Student: The target is a putative HNH endonuclease from a Nostoc retron system, possibly just one domain of it. How does the starting minibinder sit on it?

Target: MKYIKKSQEPEKFTNWKALENDDWKPNWDDNFQTPEKPVVHDALLKEQGYICCYCGMRITKETSHIEHLKPRSTYPNLALEYTNLIASCQGESEEPPTVPVHCGHKKKYWYDENLMVSPLEINCADFFKYPASGEIQPTDNPSKKAVAETTIKKLALDIDKLQKMRRVA

Starting design: QRPTAYELMLRAMKRRGMSAEAIAEYKYVNEDIPYDPDETEAERRRHLERFARNLEFQLRREGWSERDREAMRALLAEVRAALA

The two are predicted to dock like this:
Amino acid sequence: MKYIKKSQEPEKFTNWKALENDDWKPNWDDNFQTPEKPVVHDALLKEQGYICCYCGMRITKETSHIEHLKPRSTYPNLALEYTNLIASCQGESEEPPTVPVHCGHKKKYWYDENLMVSPLEINCADFFKYPASGEIQPTDNPSKKAVAETTIKKLALDIDKLQKMRRVA
Amino acid sequence: QRPTAYELMLRAMKRRGMSAEAIAEYKYVNEDIPYDPDETEAERRRHLERFARNLEFQLRREGWSERDREAMRALLAEVRAALA
């Protein structure tokens, strides 16, 4: 997991939200689509260096989705907040998946401010170890270990697919 | 095994002969919905409600062919019937 320094949101996204009036409200589910959605998607990829916010695999717009760090189901007021938007890999592109789902699609609606390592925190990398085997392990630091273990489990960051990917990288 | 709400919508769009452009937009708008073979009844209902709102918005949008609009209206009626 690599720290993401958030940039300012694209002006097109700001201007689109500013169109709000008595008859129309910007809404993720209802009207966030082409052309505004691709602009935001491209901006997130660029600020992340074209890697997944959770597992660090290389992604494109076609191999990723816009992820809510804090899910819309419990944080509806953050649905269009750019600082809550990140790009995640699809975790598995086929239906049904041939391997376990991981990253944003495994996370689904889960978020815990105390038990989730956030890629928006500058020290997020301190929670994990990456031995030469390609494994991801929690840090030995007792104060961080439970948070790291929970994050690895909830995002399925320790599956064989990702271990093999880390060995090659 | 029961198909998810997303899979049923995709199959219905193809069966109704919607354009590749209309199908591609549906996929992109809903790309954040993961494949979940254990989709609960509550999740299924939320997805169908979202799909109905998507279709309502698309029908207000300019640029769709009359063939795609007719298919969208028929699909919206099907989704509303499933939600009743």
């Amino acid at each position: 997991m690599k720290y993401i320094k958030k940039s300012q949101e694209p002006e097109k996204f700001t201007n689109w939200k500013a169109l709000e009036n008595d008859d129309w409200k910007p809404n993720w589910d209802d009207n966030f689509q082409t052309p505004e959605k691709p602009v935001v998607h491209d901006a997130l990829l660029k600020e992340q260096g074209y890697i997944c916010c959770y597992c660090g695999m290389r992604i494109t717009k076609e191999t990723s989705h816009i992820e809510h760090l804090k899910p819309r189901s419990t944080y509806p007021n953050l649905a269009l907040e750019y600082t809550n938007l990140i790009a995640s890999c699809q975790g598995e592109s086929e239906e049904p998946p041939t391997v376990p789902v991981h990253c944003g699609h495994k996370k689904k609606y889960w978020y815990d401010e105390n038990l989730m390592v956030s890629p928006l925190e500058i020290n997020c990398a301190d929670f994990f170890k990456y031995p030469a085997s390609g494994e991801i392990q929690p840090t030995d630091n007792p104060s961080k270990k439970a948070v790291a273990e929970t994050t690895i489990k909830k995002l399925a960051l320790d599956i064989d697919k990702l271990q093999k990917m880390r060995r090659v990288a | 095994q029961r198909p998810t709400a997303y899979e049923l919508m995709l199959r219905a769009m193809k069966r109704r002969g919607m354009s590749a452009e209309a199908i591609a937009e549906y996929k992109y708008v809903n790309e954040d919905i993961p494949y979940d073979p254990d989709e609960t009844e509550a999740e299924r209902r939320r997805h169908l409600e979202r799909f109905a709102r998507n279709l309502e918005f698309q029908l207000r949008r300019e640029g769709w062919s009359e063939r795609d609009r007719e298919a969208m209206r028929a699909l919206l009626a099907e989704v509303r019937a499933a939600l009743a």

Tutor: The binder's second helix sets Y28 against target K37, P38 and H41. The following loop runs past target H65, R72 and H105, while the third helix faces target D29 through Q33. These structures and all the binding effects we discuss are computed, not measured.

Student: The first step makes two replacements in the binder, E31R+E43Q. What happens?

Tutor: Binding is predicted to be far weaker than for the starting design, our reference. Binder E31 rests against target H65, while E43 only grazes target K108 and Y109. The variant has no reliable pose, so neither replacement can be singled out.

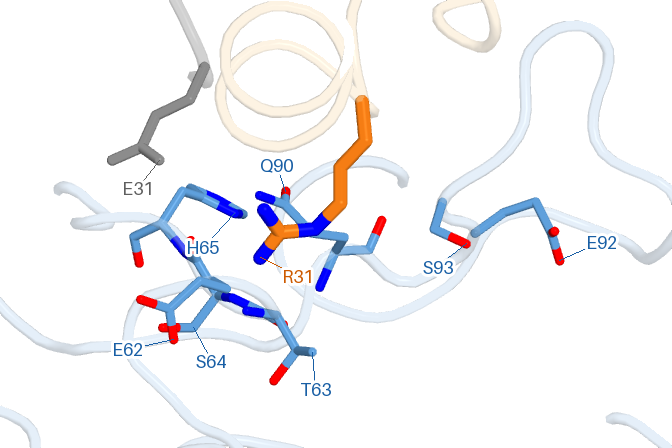
E31R overlaid on the earlier pose near target H65 and Q90, with the old side chain gray, the new one orange and target residues blue. Dashes in these pictures mark polar contacts in a single prediction; the text counts only contacts that most of the models share.

Student: What about R50E?

Tutor: It is predicted to impair binding greatly. Binder R50 forms a salt bridge with target D29, despite lying near positive target R72. No dependable pose emerges with glutamate, but putting acid beside acid plausibly turns attraction into repulsion.

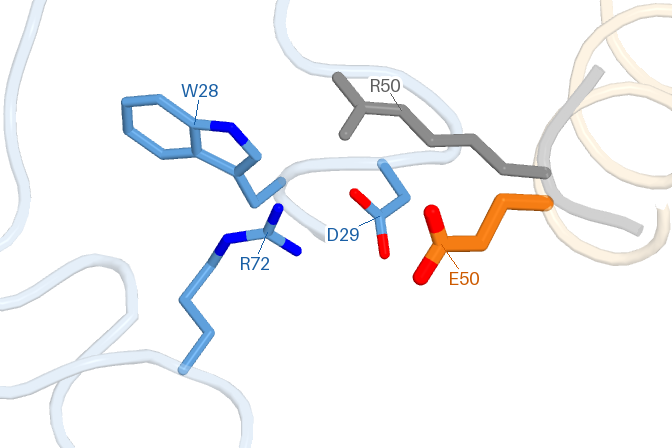
R50E overlaid on the earlier pose, with target W28, D29 and R72.

Student: And M18F+Q58R?

Tutor: This pair is predicted to improve binding and becomes the reference. The contacts don't explain why. Binder loop position 18 has no lasting target contact before or after, and position 58, in the third helix, trades a hydrogen bond to target Q33 for a glancing touch.

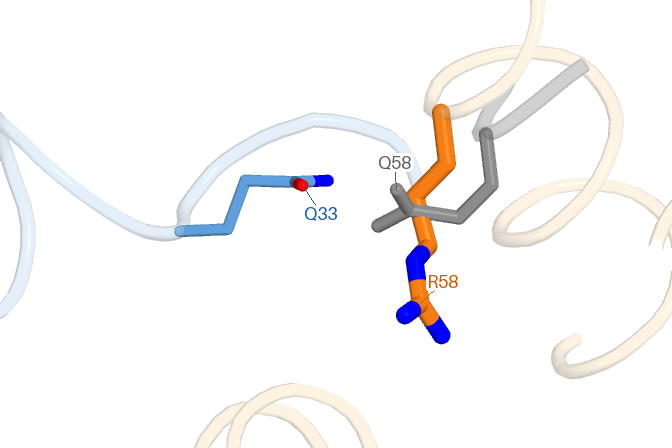
Q58R beside target Q33.

Student: How does Y28I+Y35F fare?

Tutor: It is predicted to bind more weakly, so the reference stays. Binder I28 still lies against target K37 and P38 but cannot make tyrosine's hydrogen bond to target H41. In the binder's loop, F35 spreads along target S93 through P97, yet that broader contact does not rescue the pair.

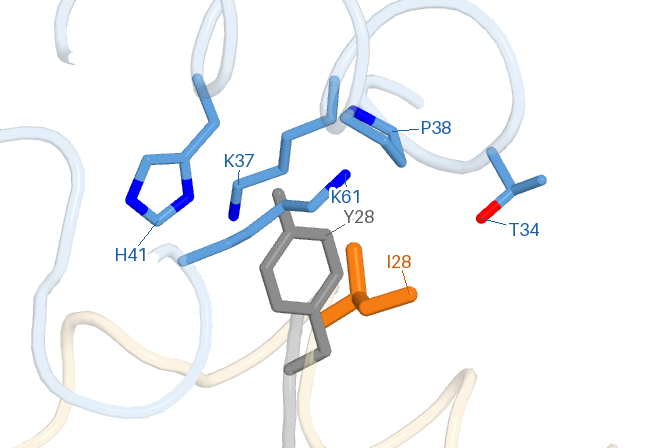
Y28I with target K37, P38 and H41.

Student: What does E31S do?

Tutor: It is predicted to improve binding greatly, and it is carried forward. Binder S31 gives up glutamate's packing on target H65, keeps a backbone hydrogen bond to target H105 and adds one to target Q90. Binder Y28 also settles against target H41 and K61. A small side chain may let the loop sit more snugly.

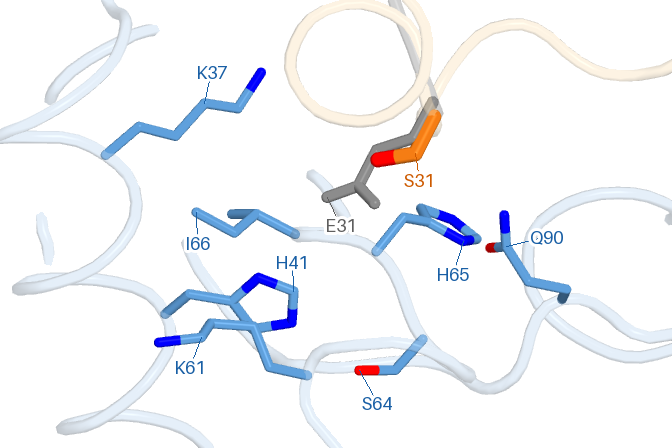
E31S among target H65, I66 and Q90.

Student: Next comes P34G+R61N.

Tutor: Together they are predicted to impair binding, and both are dropped. Binder P34 nestles against target H105 and K108, whereas glycine scarcely reaches the target and may loosen the loop. Binder N61 also loses arginine's hydrogen bond to the backbone of target T34. Either could matter.

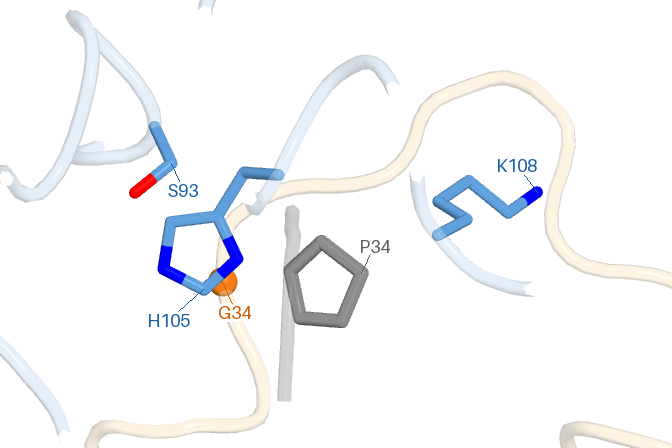
P34G near target S93, H105 and K108.

Student: What if R58Q restores the original glutamine?

Tutor: Predicted binding is about the same, so the reference keeps arginine. Binder Q58 regains its hydrogen bond to target Q33, while binder E25 and R61 lose theirs to the backbone of target T34. This hints that M18F supplied the earlier gain, though it is never tried alone.

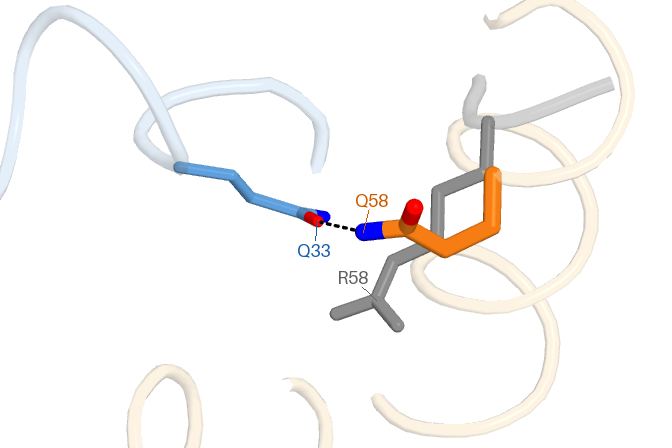
R58Q beside target Q33.

Student: And D32L+P34L?

Tutor: That variant is predicted to bind far more weakly and has no trustworthy pose. In the reference loop, binder D32 hydrogen-bonds to target W28 and forms a salt bridge with target R72. Leucine can do neither, and losing proline may also reshape the loop.

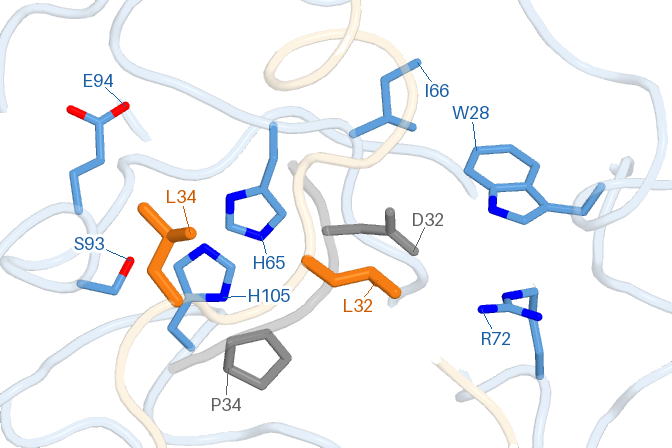
D32L+P34L with target W28, R72 and H105.

Student: What about N54Q?

Tutor: Tighter binding is predicted, making this the new reference. On the binder's third helix, Q54 keeps the hydrogen bond to the backbone of target D29 and adds packing against target D30. An extra methylene seems to extend its reach while preserving the amide chemistry.

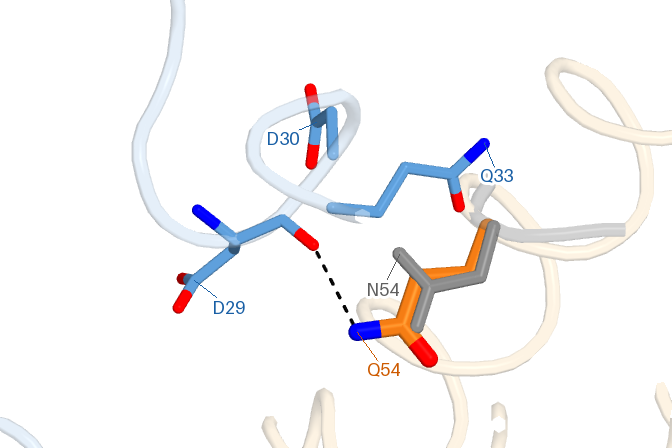
N54Q with target D29, D30 and Q33.

Student: How does Y28D compare?

Tutor: It is predicted to impair binding severely. Binder Y28 lies against target K37, P38, H41 and K61, and hydrogen-bonds to that histidine. Aspartate makes only a backbone hydrogen bond to target K37. Negative charge near the lysines apparently cannot make up for the ring.

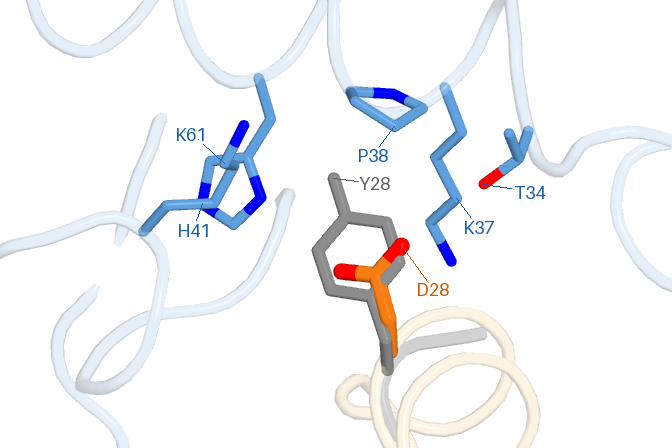
Y28D with target K37, P38, H41 and K61.

Student: And Y28S?

Tutor: Here too, binding is predicted to be much weaker. Binder S28 merely brushes target K37. It has a hydroxyl, as tyrosine does, but is probably too short to reach target H41 or cover the surrounding surface.

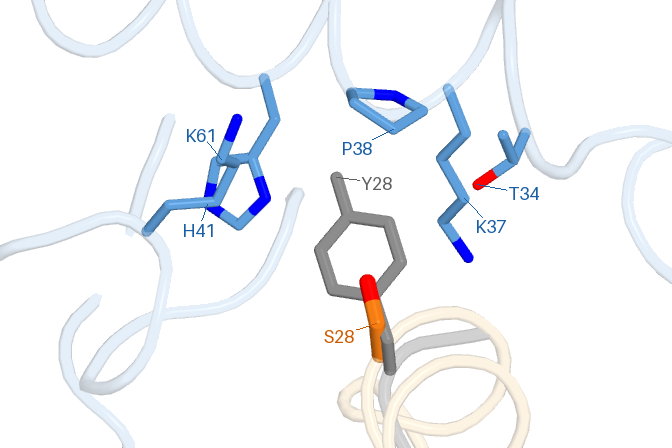
Y28S with target K37, P38, H41 and K61.

Student: Then Y28I by itself?

Tutor: It is predicted to impair binding, though less than aspartate or serine, so tyrosine stays. Of the ring's target partners, binder I28 keeps only K61, and binder D32 loses its salt bridge to target R72. Nonpolar bulk seems to do part of tyrosine's job.

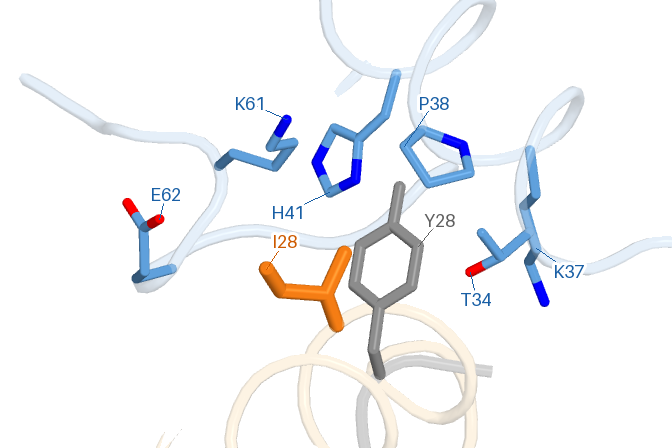
Y28I with target K37, H41 and K61.

Student: What comes of E25R+R50L?

Tutor: The pair is predicted to bind much more weakly than the reference. On the binder's second helix, R25 loses glutamate's hydrogen bonds to target T34. Binder L50 still touches target D29 but has no charge for a salt bridge. That fits the R50E result, although both replacements may contribute.

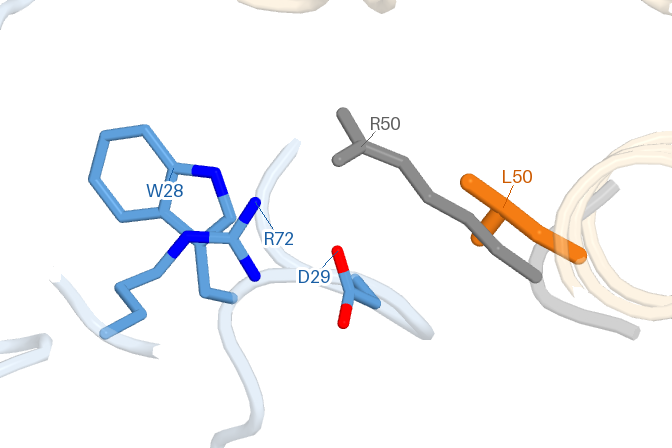
R50L with target W28, D29 and R72.

Student: And P34D+R53K?

Tutor: Weaker binding is predicted, so neither is kept. Binder D34 hydrogen-bonds to target H105 and still contacts target K108, but binder D36 and E43 lose their salt bridges to that lysine. Binder K53 touches target D30 without arginine's salt bridge. The lost charge pairs may outweigh the new bond.

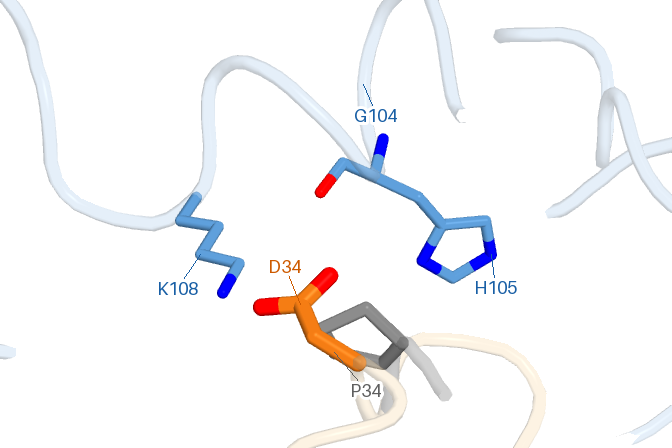
P34D with target G104, H105 and K108.

Student: What about R50Y+Q54E?

Tutor: This step is predicted to impair binding greatly. Binder Y50 lies against target D29, R72 and Y109, but the salt bridge is gone. Binder E54 leaves target D29 and D30 for a hydrogen bond to target Q33. Removing positive charge and adding negative charge probably suits those aspartates poorly.

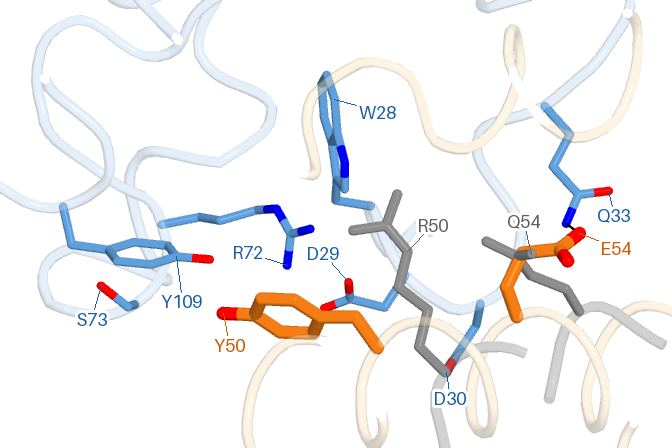
R50Y+Q54E with target D29, D30, Q33, R72 and Y109.

Student: How does Y28D+E43W do?

Tutor: It is predicted to bind far more weakly. Binder D28 again has just a backbone hydrogen bond to target K37. On the third helix, binder W43 leans on target Y109, losing glutamate's hydrogen bond to it and the salt bridge to target K108. Y28D is so costly alone that tryptophan's effect is unclear.

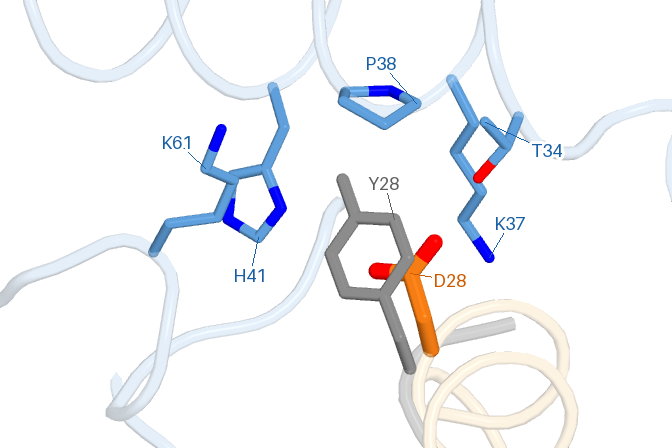
Y28D with target K37, P38, H41 and K61.

Student: What does D32Y do?

Tutor: It is predicted to impair binding, leaving the reference unchanged. Binder Y32 rests on target W28 and H65 and makes hydrogen bonds to target D29 and H105. However, the salt bridge to target R72 disappears, as does binder S31's bond to target Q90. The new contacts apparently don't compensate.

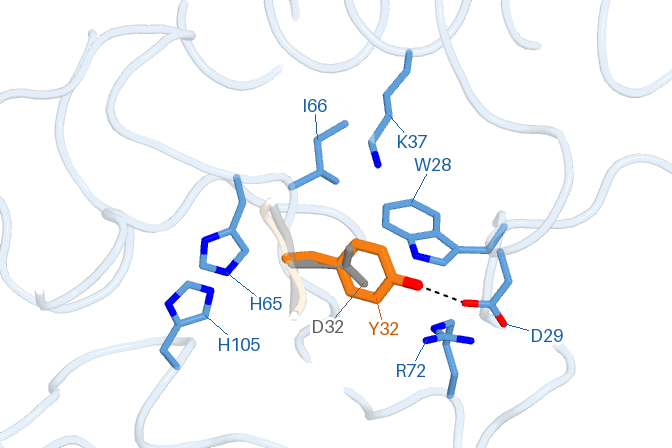
D32Y with target W28, D29, H65, R72 and H105.

Student: And D32K?

Tutor: Binding is predicted to be far weaker. Binder K32 forms a salt bridge with target E67 instead of R72, and binder S31 again loses its bond to target Q90. Since lysine fares worse than neutral tyrosine, positive charge near target R72 may add a penalty.

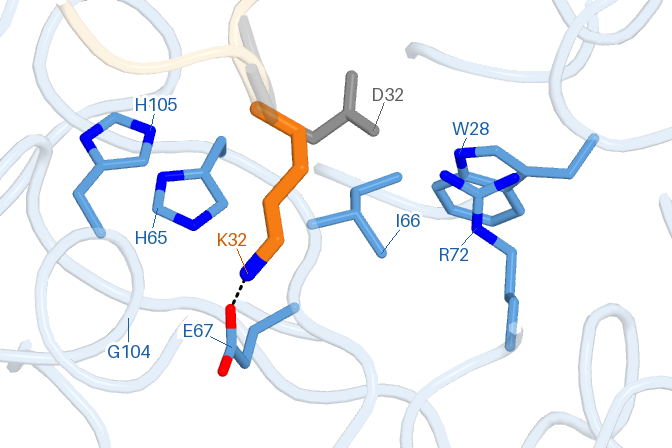
D32K with target H65, E67 and R72.

Student: Which design is best overall?

Tutor: The one carrying M18F+E31S+N54Q+Q58R. It has a confidently modelled interface and is predicted to bind far more tightly than the starting design.

Final design: QRPTAYELMLRAMKRRGFSAEAIAEYKYVNSDIPYDPDETEAERRRHLERFARQLEFRLRREGWSERDREAMRALLAEVRAALA

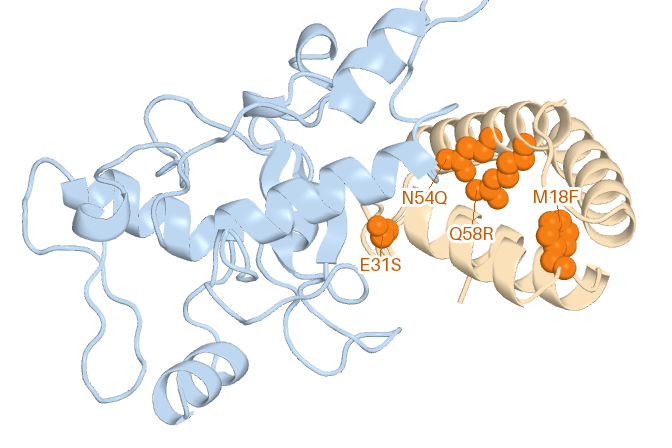
The final complex, with the target pale blue, the binder pale orange and side chains that differ from the start as orange spheres.

Student: So what does this target want from a binder?

Tutor: The predictions favor tyrosine at binder position 28, covering target K37, P38, H41 and K61. They favor a small serine at 31, with its backbone bonded to target Q90 and H105, and aspartate at 32, paired with target R72. Facing target D29 and D30, they favor arginine at 50 and glutamine at 54.

Binder E25, P34, E43 and R53 also look worth keeping, though they are only replaced in pairs, while position 58 accepts arginine or glutamine. The predictions argue against shrinking Y28, removing the positive charge at 50 or the negative charge at 32, and giving up those salt bridges for extra packing.